# Fitting a minibinder to an XRE family transcriptional regulator

A site that combines arginine-rich helices with an acidic, proline-rich stretch poses a mixed chemical problem: a binder must accommodate both signs of charge, exposed backbone and small nonpolar patches. The target here was such a protein, an XRE family transcriptional regulator from an Acidobacteriota bacterium.

Target sequence: MDDTVRRLVALCGIFAESTGRSISTVSRYATGSGETIARLRRGHAITTRRAERALRFLSDNWPEPVEWPADIPRPAVAPDPADEPDLPVPALGDGRDALSVEPLSSN

The starting binder was a 78-residue minibinder with three helices at the interface.

Starting sequence: SLDALKRAYNETKRLYRAVGMENIMKAQDKMVKRMKKKGYSEDEIYEAKEEYDDAAEDLREALRARIYALRRIIEELQ

Computed backbone of the complex, before any changes:
Amino acid sequence: MDDTVRRLVALCGIFAESTGRSISTVSRYATGSGETIARLRRGHAITTRRAERALRFLSDNWPEPVEWPADIPRPAVAPDPADEPDLPVPALGDGRDALSVEPLSSN
Amino acid sequence: SLDALKRAYNETKRLYRAVGMENIMKAQDKMVKRMKKKGYSEDEIYEAKEEYDDAAEDLREALRARIYALRRIIEELQ
């Protein structure tokens, strides 16, 4: 079994057990489909990119009382840019919405 | 202009929030419902979910990168 697959299945199992959620629910949040972990257990593959996305989700949302397994590298928890405050700008005069196009065009 | 860059930063963040995980999952649920009504198999639906998730992640990664690039440029100009 691919080591990445083994790690992901283990992490989802621990997450589900410690949060009281079904493995299908955890699978859906981490990977976009409730079937992913079950399919990995049956020998289906996962791309490196999808696995890394799932690991980031699990790391960002890991239940606080449970220790992350020491043998699995944990992605750093990064601030979500959506949480940064907007920058102050003057309102557009005259109500024109001319900036619907790319504002940094230099052509 | 610096103001135009700041507007682009704010607008890009708004778009990124609009394609957040909750909205992506809601839209995917609608797609799955439509596929089930049309008689697609479980495997076909799973593959469509994977394609949807890849496209959504590509969009989110692009928006995230643009937010960081705009922030850096704005900081350099101030």
């Amino acid at each position: 079994m691919d080591d990445t697959v083994r790690r992901l299945v283990a992490l989802c199992g621990i997450f589900a057990e410690s949060t009281g959620r079904s493995i299908s629910t955890v699978s859906r949040y981490a990977t976009g489909s409730g079937e992913t972990i079950a399919r990995l257990r049956r020998g289906h593959a996962i791309t490196t990119r999808r696995a890394e996305r799932a690991l980031r989700f699990l790391s960002d949302n890991w239940p606080e009382p449970v220790e992350w397994p020491a043998d699995i590298p944990r992605p750093a928890v990064a601030p979500d840019p959506a949480d940064e405050p907007d920058l102050p700008v003057p309102a557009l005069g005259d109500g024109r919405d001319a900036l619907s196009v790319e504002p940094l065009s230099s052509n | 202009s610096l103001d135009a860059l700041k507007r682009a930063y704010n607008e890009t963040k708004r778009l990124y929030r609009a394609v957040g995980m909750e909205n992506i999952m809601k839209a995917q649920d609608k797609m799955v419902k439509r596929m089930k009504k049309k008689g697609y198999s479980e495997d076909e639906i799973y593959e469509a979910k994977e394609e949807y998730d890849d496209a959504a992640e590509d969009l989110r990664e692009a928006l995230r990168a643009r937010i960081y690039a705009l922030r850096r440029i704005i900081e350099e100009l101030q």

All structures and binding outcomes were computed from models of the complex, and none was measured. Each design was made from the current lead, initially the starting binder, and compared with it. Mutations always refer to the binder, and target residues are identified as such.

## 1. Q28F

Q28, in helix 2, only grazed target G32. With phenylalanine there, predicted binding was reduced, and the mutation was dropped. The complex could not be modelled reliably, so a poor fit for the large ring is only a possible explanation.

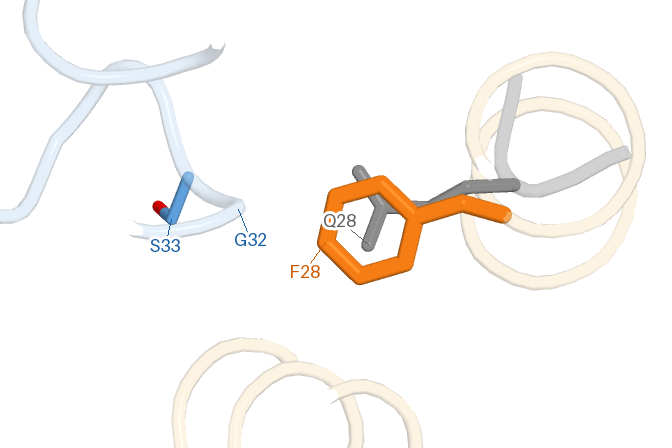
Q28F near target G32 and S33, with the old side chain gray, the new one orange and target residues blue. Only one of the repeated predictions is pictured each time, with dashes for its possible hydrogen bonds; some don't hold up in repeat predictions, and the text doesn't count them.

## 2. R17K+M25L+Y46F

R17 in helix 1 hydrogen-bonded to the backbone of target A82. M25 in helix 2 lay against target R28 and Y29, and Y46 in helix 3 against target S33, E35 and R39. Predicted binding was essentially unchanged, and the starting binder remained the current lead. K17 lost the hydrogen bond, but all three replacements preserved the packing, which probably explains the tolerance.

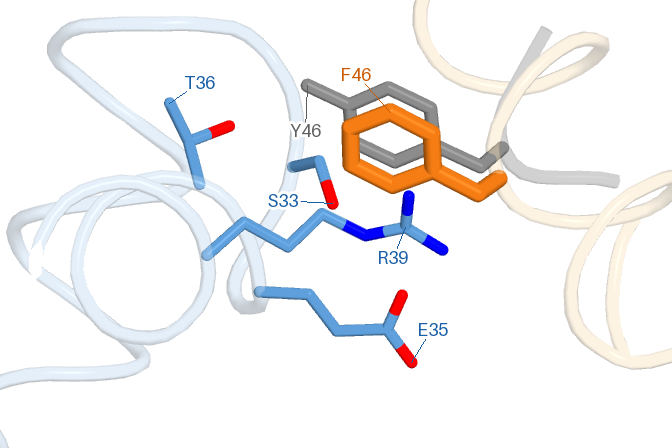
Y46F with target S33, E35, T36 and R39.

## 3. D29H+E57D+I67T

D29 in helix 2 formed a salt bridge with target R28. In helix 3, E57 paired with target R53 and R56, and I67 touched target P81. Predicted binding was greatly reduced, and the design was discarded. No dependable arrangement emerged to show whether lost charge, shorter reach or weaker packing mattered.

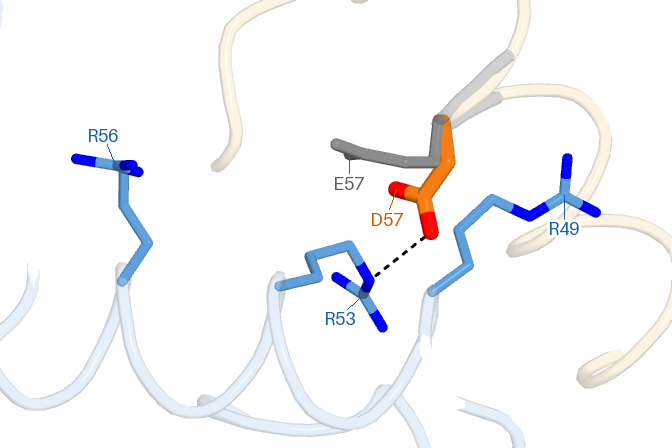
E57D with target R49, R53 and R56.

## 4. R17Y+D29W+D43Y

Aromatic residues replaced R17, which bonded to the backbone of target A82, and D29 and D43, which paired with target R28 and R39 respectively. The combination sharply reduced predicted binding and was rejected. The binder's placement was uncertain, although exchanging salt bridges for bulky rings was a plausible cause.

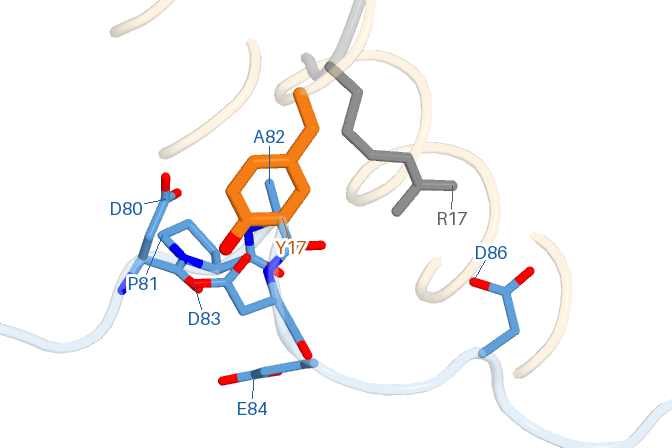
R17Y, superimposed on the earlier pose, with target D80 through E84 and D86.

## 5. M25L+E57M

M25 rested on target R28 and Y29, while E57 formed salt bridges with target R53 and R56. Predicted binding improved, and this design became the current lead.

L25 kept the methionine's contacts. M57 packed against target R53, which gained salt bridges to binder D54, D58 and E61. An arginine offers a hydrocarbon stem as well as a charged tip, and this arrangement may have served both, though neither mutation was tested alone.

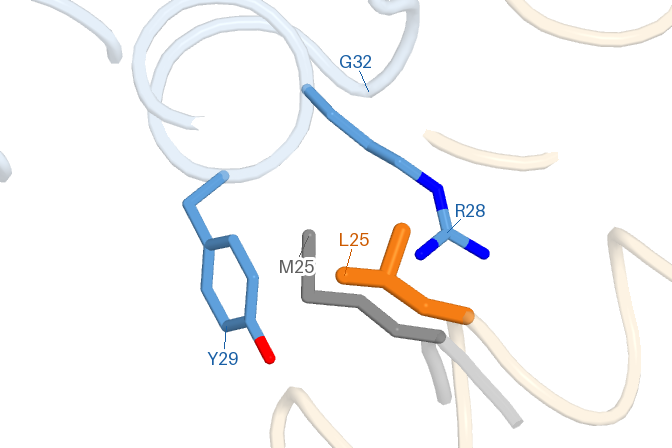
M25L with target R28, Y29 and G32.

## 6. R7I+L25A+Y68A

R7 in helix 1 lay against target V89 and L92 and bonded to the backbone of target P90. L25 covered target R28 and Y29, while Y68 in helix 3 engaged target P79 and P81. Predicted binding was greatly reduced, so the current lead stood. No trustworthy pose was found, perhaps because all three helices lost contact surface at once.

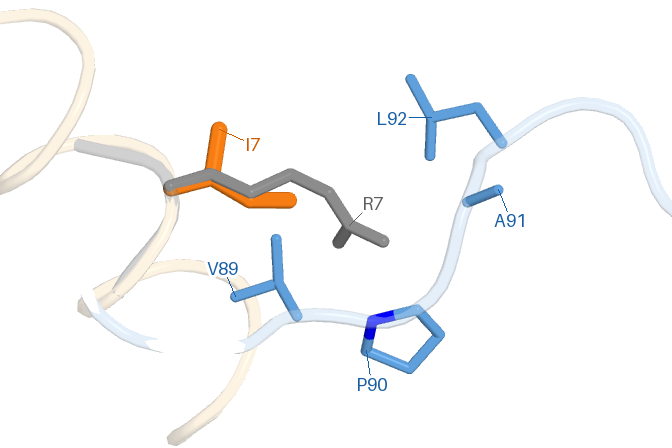
R7I, superimposed on the earlier pose, with target V89 through L92.

## 7. D43E

D43 in helix 3 formed a salt bridge with target R39. Lengthening it by a methylene group left predicted binding about the same, and the mutation was not adopted. E43 made the same bridge, suggesting that either acid could reach the flexible arginine.

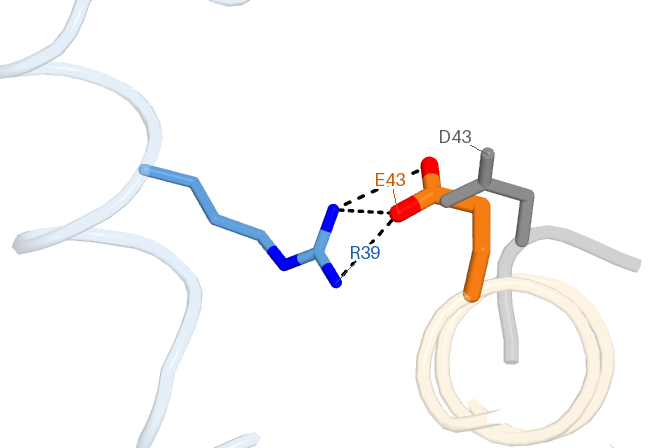
D43E with target R39.

## 8. N10S+R64E

N10 in helix 1 touched target D86 and bonded to the backbone of target L87. R64 in helix 3 bonded to the backbone of target P79 and rested on target P81. A large reduction in predicted binding ruled this design out. Its geometry was unresolved, but serine may have been too short, and glutamate cannot donate a hydrogen bond to a backbone carbonyl.

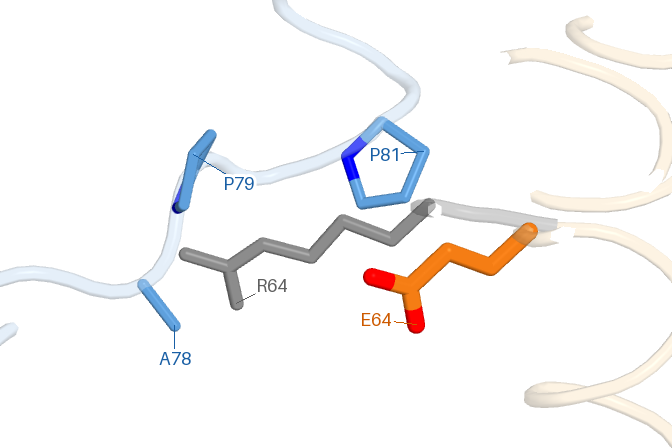
R64E with target A78, P79 and P81.

## 9. R17K

In the current lead, R17 bonded to the backbone of target A82 and paired with target D86. Predicted binding was effectively unchanged with lysine, and arginine stayed. K17 merely packed against target A82, so the arginine's polar contacts were apparently dispensable.

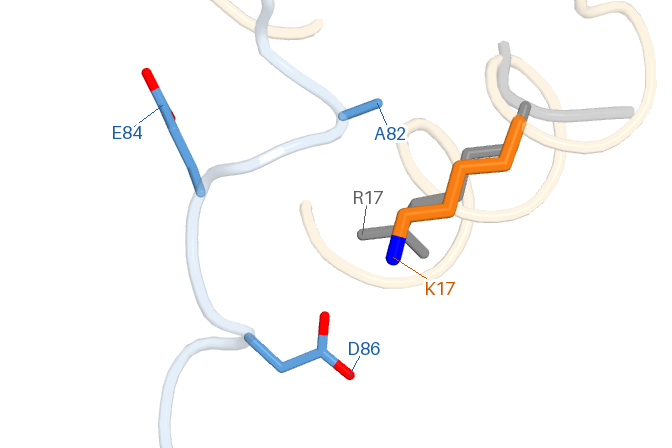
R17K with target A82, E84 and D86.

## 10. R7A+Q28K

R7 contacted target V89, P90 and L92, and Q28 now hydrogen-bonded to the backbone of target G32. Predicted binding was severely reduced, and neither mutation was kept. The model was too uncertain to assign contacts. Truncating R7, adding positive charge near the target's arginines, or both could have been responsible.

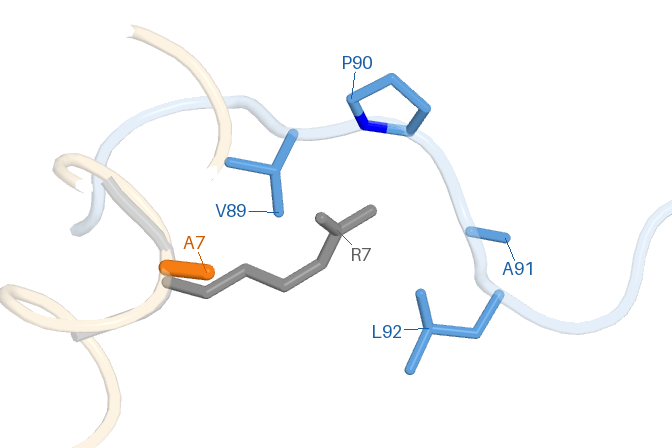
R7A, superimposed on the earlier pose, with target V89 through L92.

## 11. Y46R+K49R

Y46 lay across target S33, E35, T36 and R39, hydrogen-bonding to the threonine. K49, a turn along helix 3, bonded to target S33. The pair reduced predicted binding and was set aside.

R46 sat close to target R39, and binder R49 close to target R28, suggesting charge repulsion. The salt bridges from binder D43 and E50 to target R39 and R50 also disappeared.

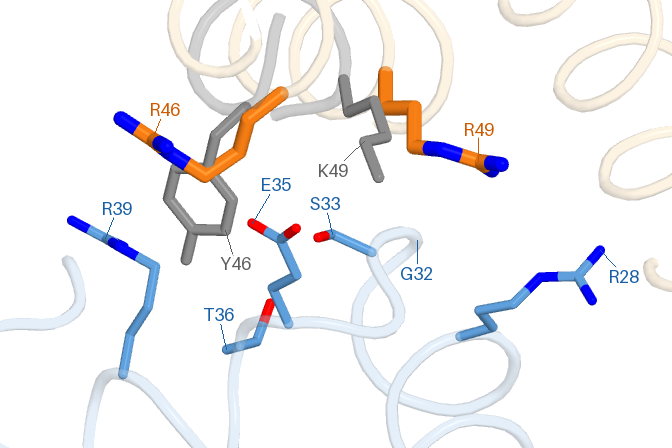
Y46R+K49R with target R28, S33, E35, T36 and R39.

## 12. D3N+Y46F+D53W

D3 in helix 1 touched target P90, and Y46 bonded to target T36. D53 in helix 3 rested on target G32 and paired with target R50. Predicted binding improved, and all three mutations entered the current lead.

N3 still touched target P90, while F46 kept its packing except against target T36. W53 covered target T31 and G32 and bonded to the backbone of the former. Glycine leaves room for a broad ring, so tryptophan plausibly helped, but its effect was not isolated.

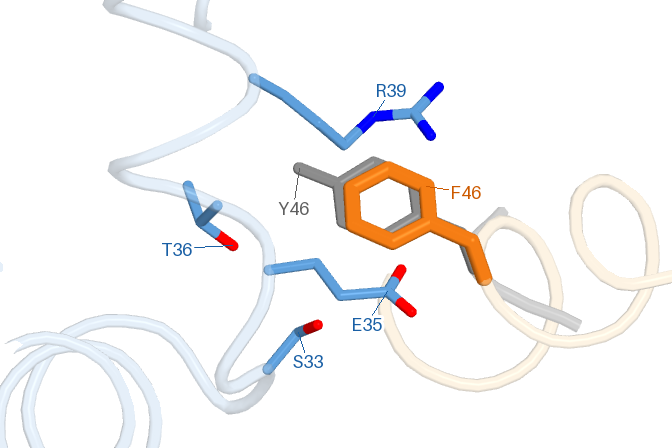
Y46F with target S33, E35, T36 and R39.

## 13. M21I+D43E+Y68I

M21 in helix 2 scarcely reached target Y29, and D43 paired with target R39. Y68 bonded to the backbone of target P79 and lay on target P81. With predicted binding improved, this design became the current lead.

I21 and binder E22 now packed against target Y29, E43 kept its bridge, and I68 made no lasting contact. Since D43E alone had been neutral, better coverage of the target tyrosine is a reasonable but unproven explanation.

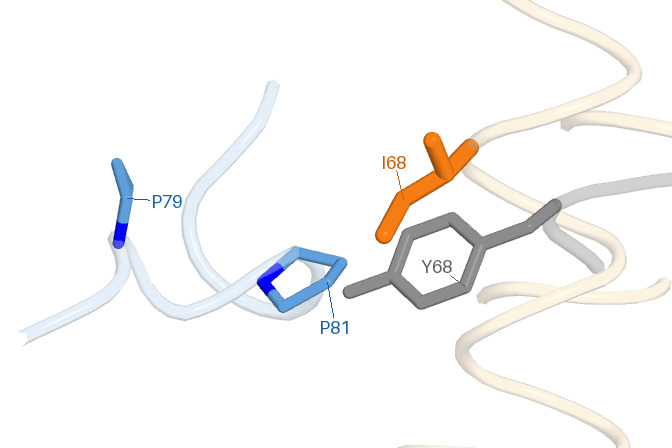
Y68I with target P79 and P81.

## 14. R7E+L25V+D54M

R7 engaged target V89, P90 and L92, L25 touched target R28 and Y29, and D54 in helix 3 paired with target R50. Predicted binding was reduced, and the current lead was retained.

E7 reached only target V89, and V25 only target Y29. M54 spread over target R49, R50 and R53 but could form no salt bridge. The added packing apparently failed to offset the losses.

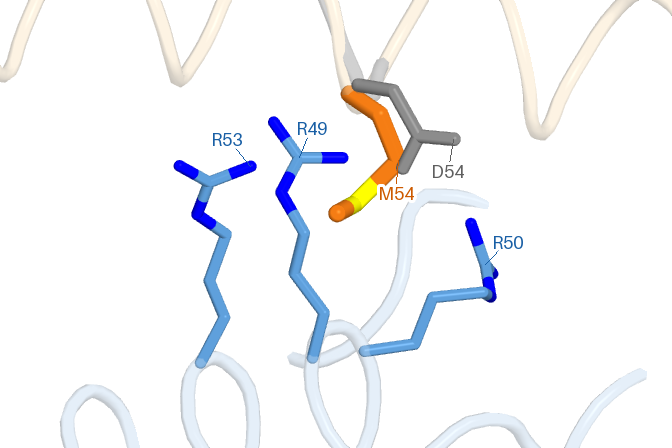
D54M with target R49, R50 and R53.

## 15. L25K+F46D

Charged residues replaced L25, beside target R28 and Y29, and F46, over target S33, E35 and R39. Predicted binding was greatly reduced, and both were discarded.

K25 bonded to target Y29 but brought positive charge near target R28. D46 paired with target R39 while binder E43 lost that partner. The design probably gave up nonpolar packing and incurred repulsion merely to relocate a salt bridge.

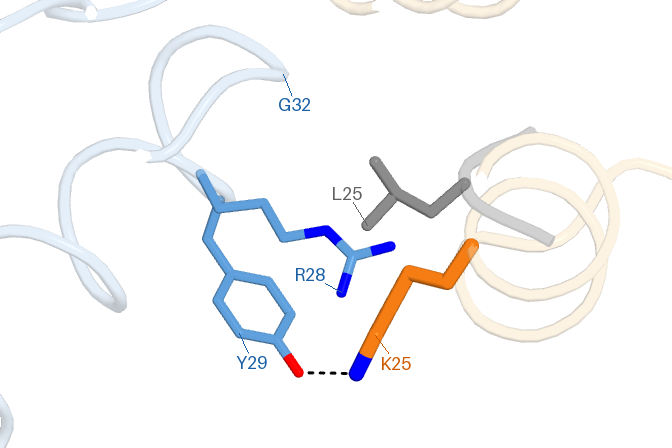
L25K with target R28, Y29 and G32.

## 16. Q28I

Q28 hydrogen-bonded to the backbone of target G32. Isoleucine improved predicted binding and was carried into the current lead.

I28 itself hardly met target G32, but binder L25 now packed against that glycine. The benefit may therefore have been indirect, with a compact branched residue settling helix 2 in a way that the larger phenylalanine had not in the starting binder.

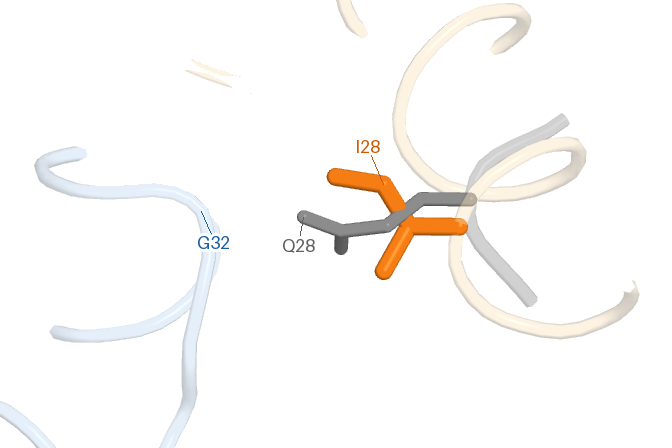
Q28I with target G32.

## 17. R64I+R71L

In helix 3, R64 bonded to the backbone of target P79 and touched target P81, while R71 only brushed target E84. Predicted binding was roughly unchanged, so the current lead stayed.

I64 preserved the contact with target P81, perhaps the more important role at this position, and L71 grazed target L87. Binder Y16 gained a hydrogen bond to target D80 as Y9 lost one to target E84.

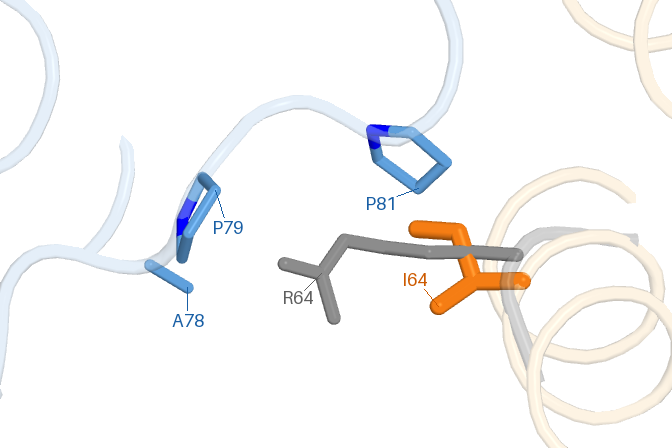
R64I with target A78, P79 and P81.

## 18. K49N+E50Q+D58Q

Neutral amides replaced salt-bridging residues in helix 3. K49 had paired with target E35, E50 with target R50, and D58 with target R49 and R53. Predicted binding remained about the same, and the mutations were not adopted.

N49 and Q50 bonded to the backbone of target G32 and T31 respectively, while Q58 made little contact. The new hydrogen bonds may have compensated for the lost ion pairs.

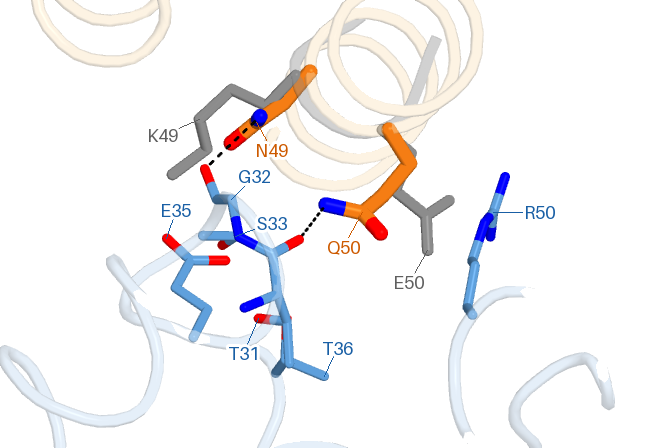
K49N+E50Q with target T31, G32, S33, E35 and R50.

## What this target wants from a binder

Design 16 was the best overall, with predicted binding greatly improved over the start and a confidently modelled interface. It carried D3N+M21I+M25L+Q28I+D43E+Y46F+D53W+E57M+Y68I.

Final sequence: SLNALKRAYNETKRLYRAVGIENILKAIDKMVKRMKKKGYSEEEIFEAKEEYWDAAMDLREALRARIIALRRIIEELQ

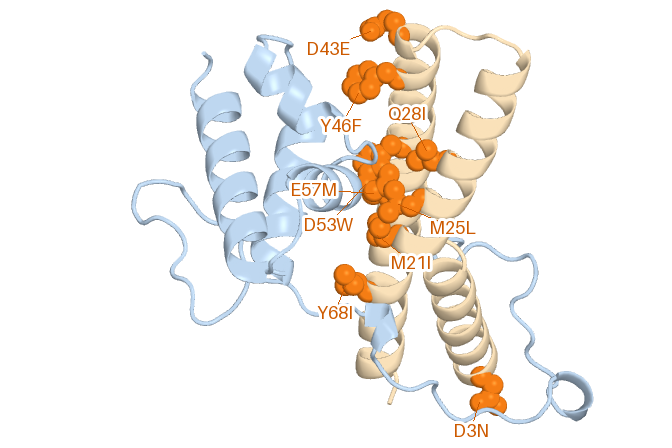
The final complex, with the target pale blue, the binder pale orange and side chains that differ from the start as orange spheres.

Against the target's helical region, the predictions favored nonpolar coverage. Binder I21, L25 and W53 gathered around target Y29, with compact I28 near target G32. Aromatic F46 lay against target R39, and M57 against target R53. Acids at binder positions 29, 43, 50, 54, 58 and 61 met the target's arginines, although amides at 50 and 58 were tolerated alongside K49N.

Along the proline-rich stretch, the models favored side chains that donate hydrogen bonds to backbone, as binder R7, N10 and K13 did, with packing on target P81 from positions 64 and 67. Position 17 accepted arginine or lysine. Every design that replaced R7 had reduced predicted binding, though each also carried other mutations.

The predictions argued against positive charge at binder positions 25 and 46, shortening L25, phenylalanine at 28, and the combinations that removed D29 or N10. Most of this evidence came from grouped mutations, so it supports the overall pattern of nonpolar packing, acidic partners for arginines and backbone hydrogen bonds more firmly than any single residue choice.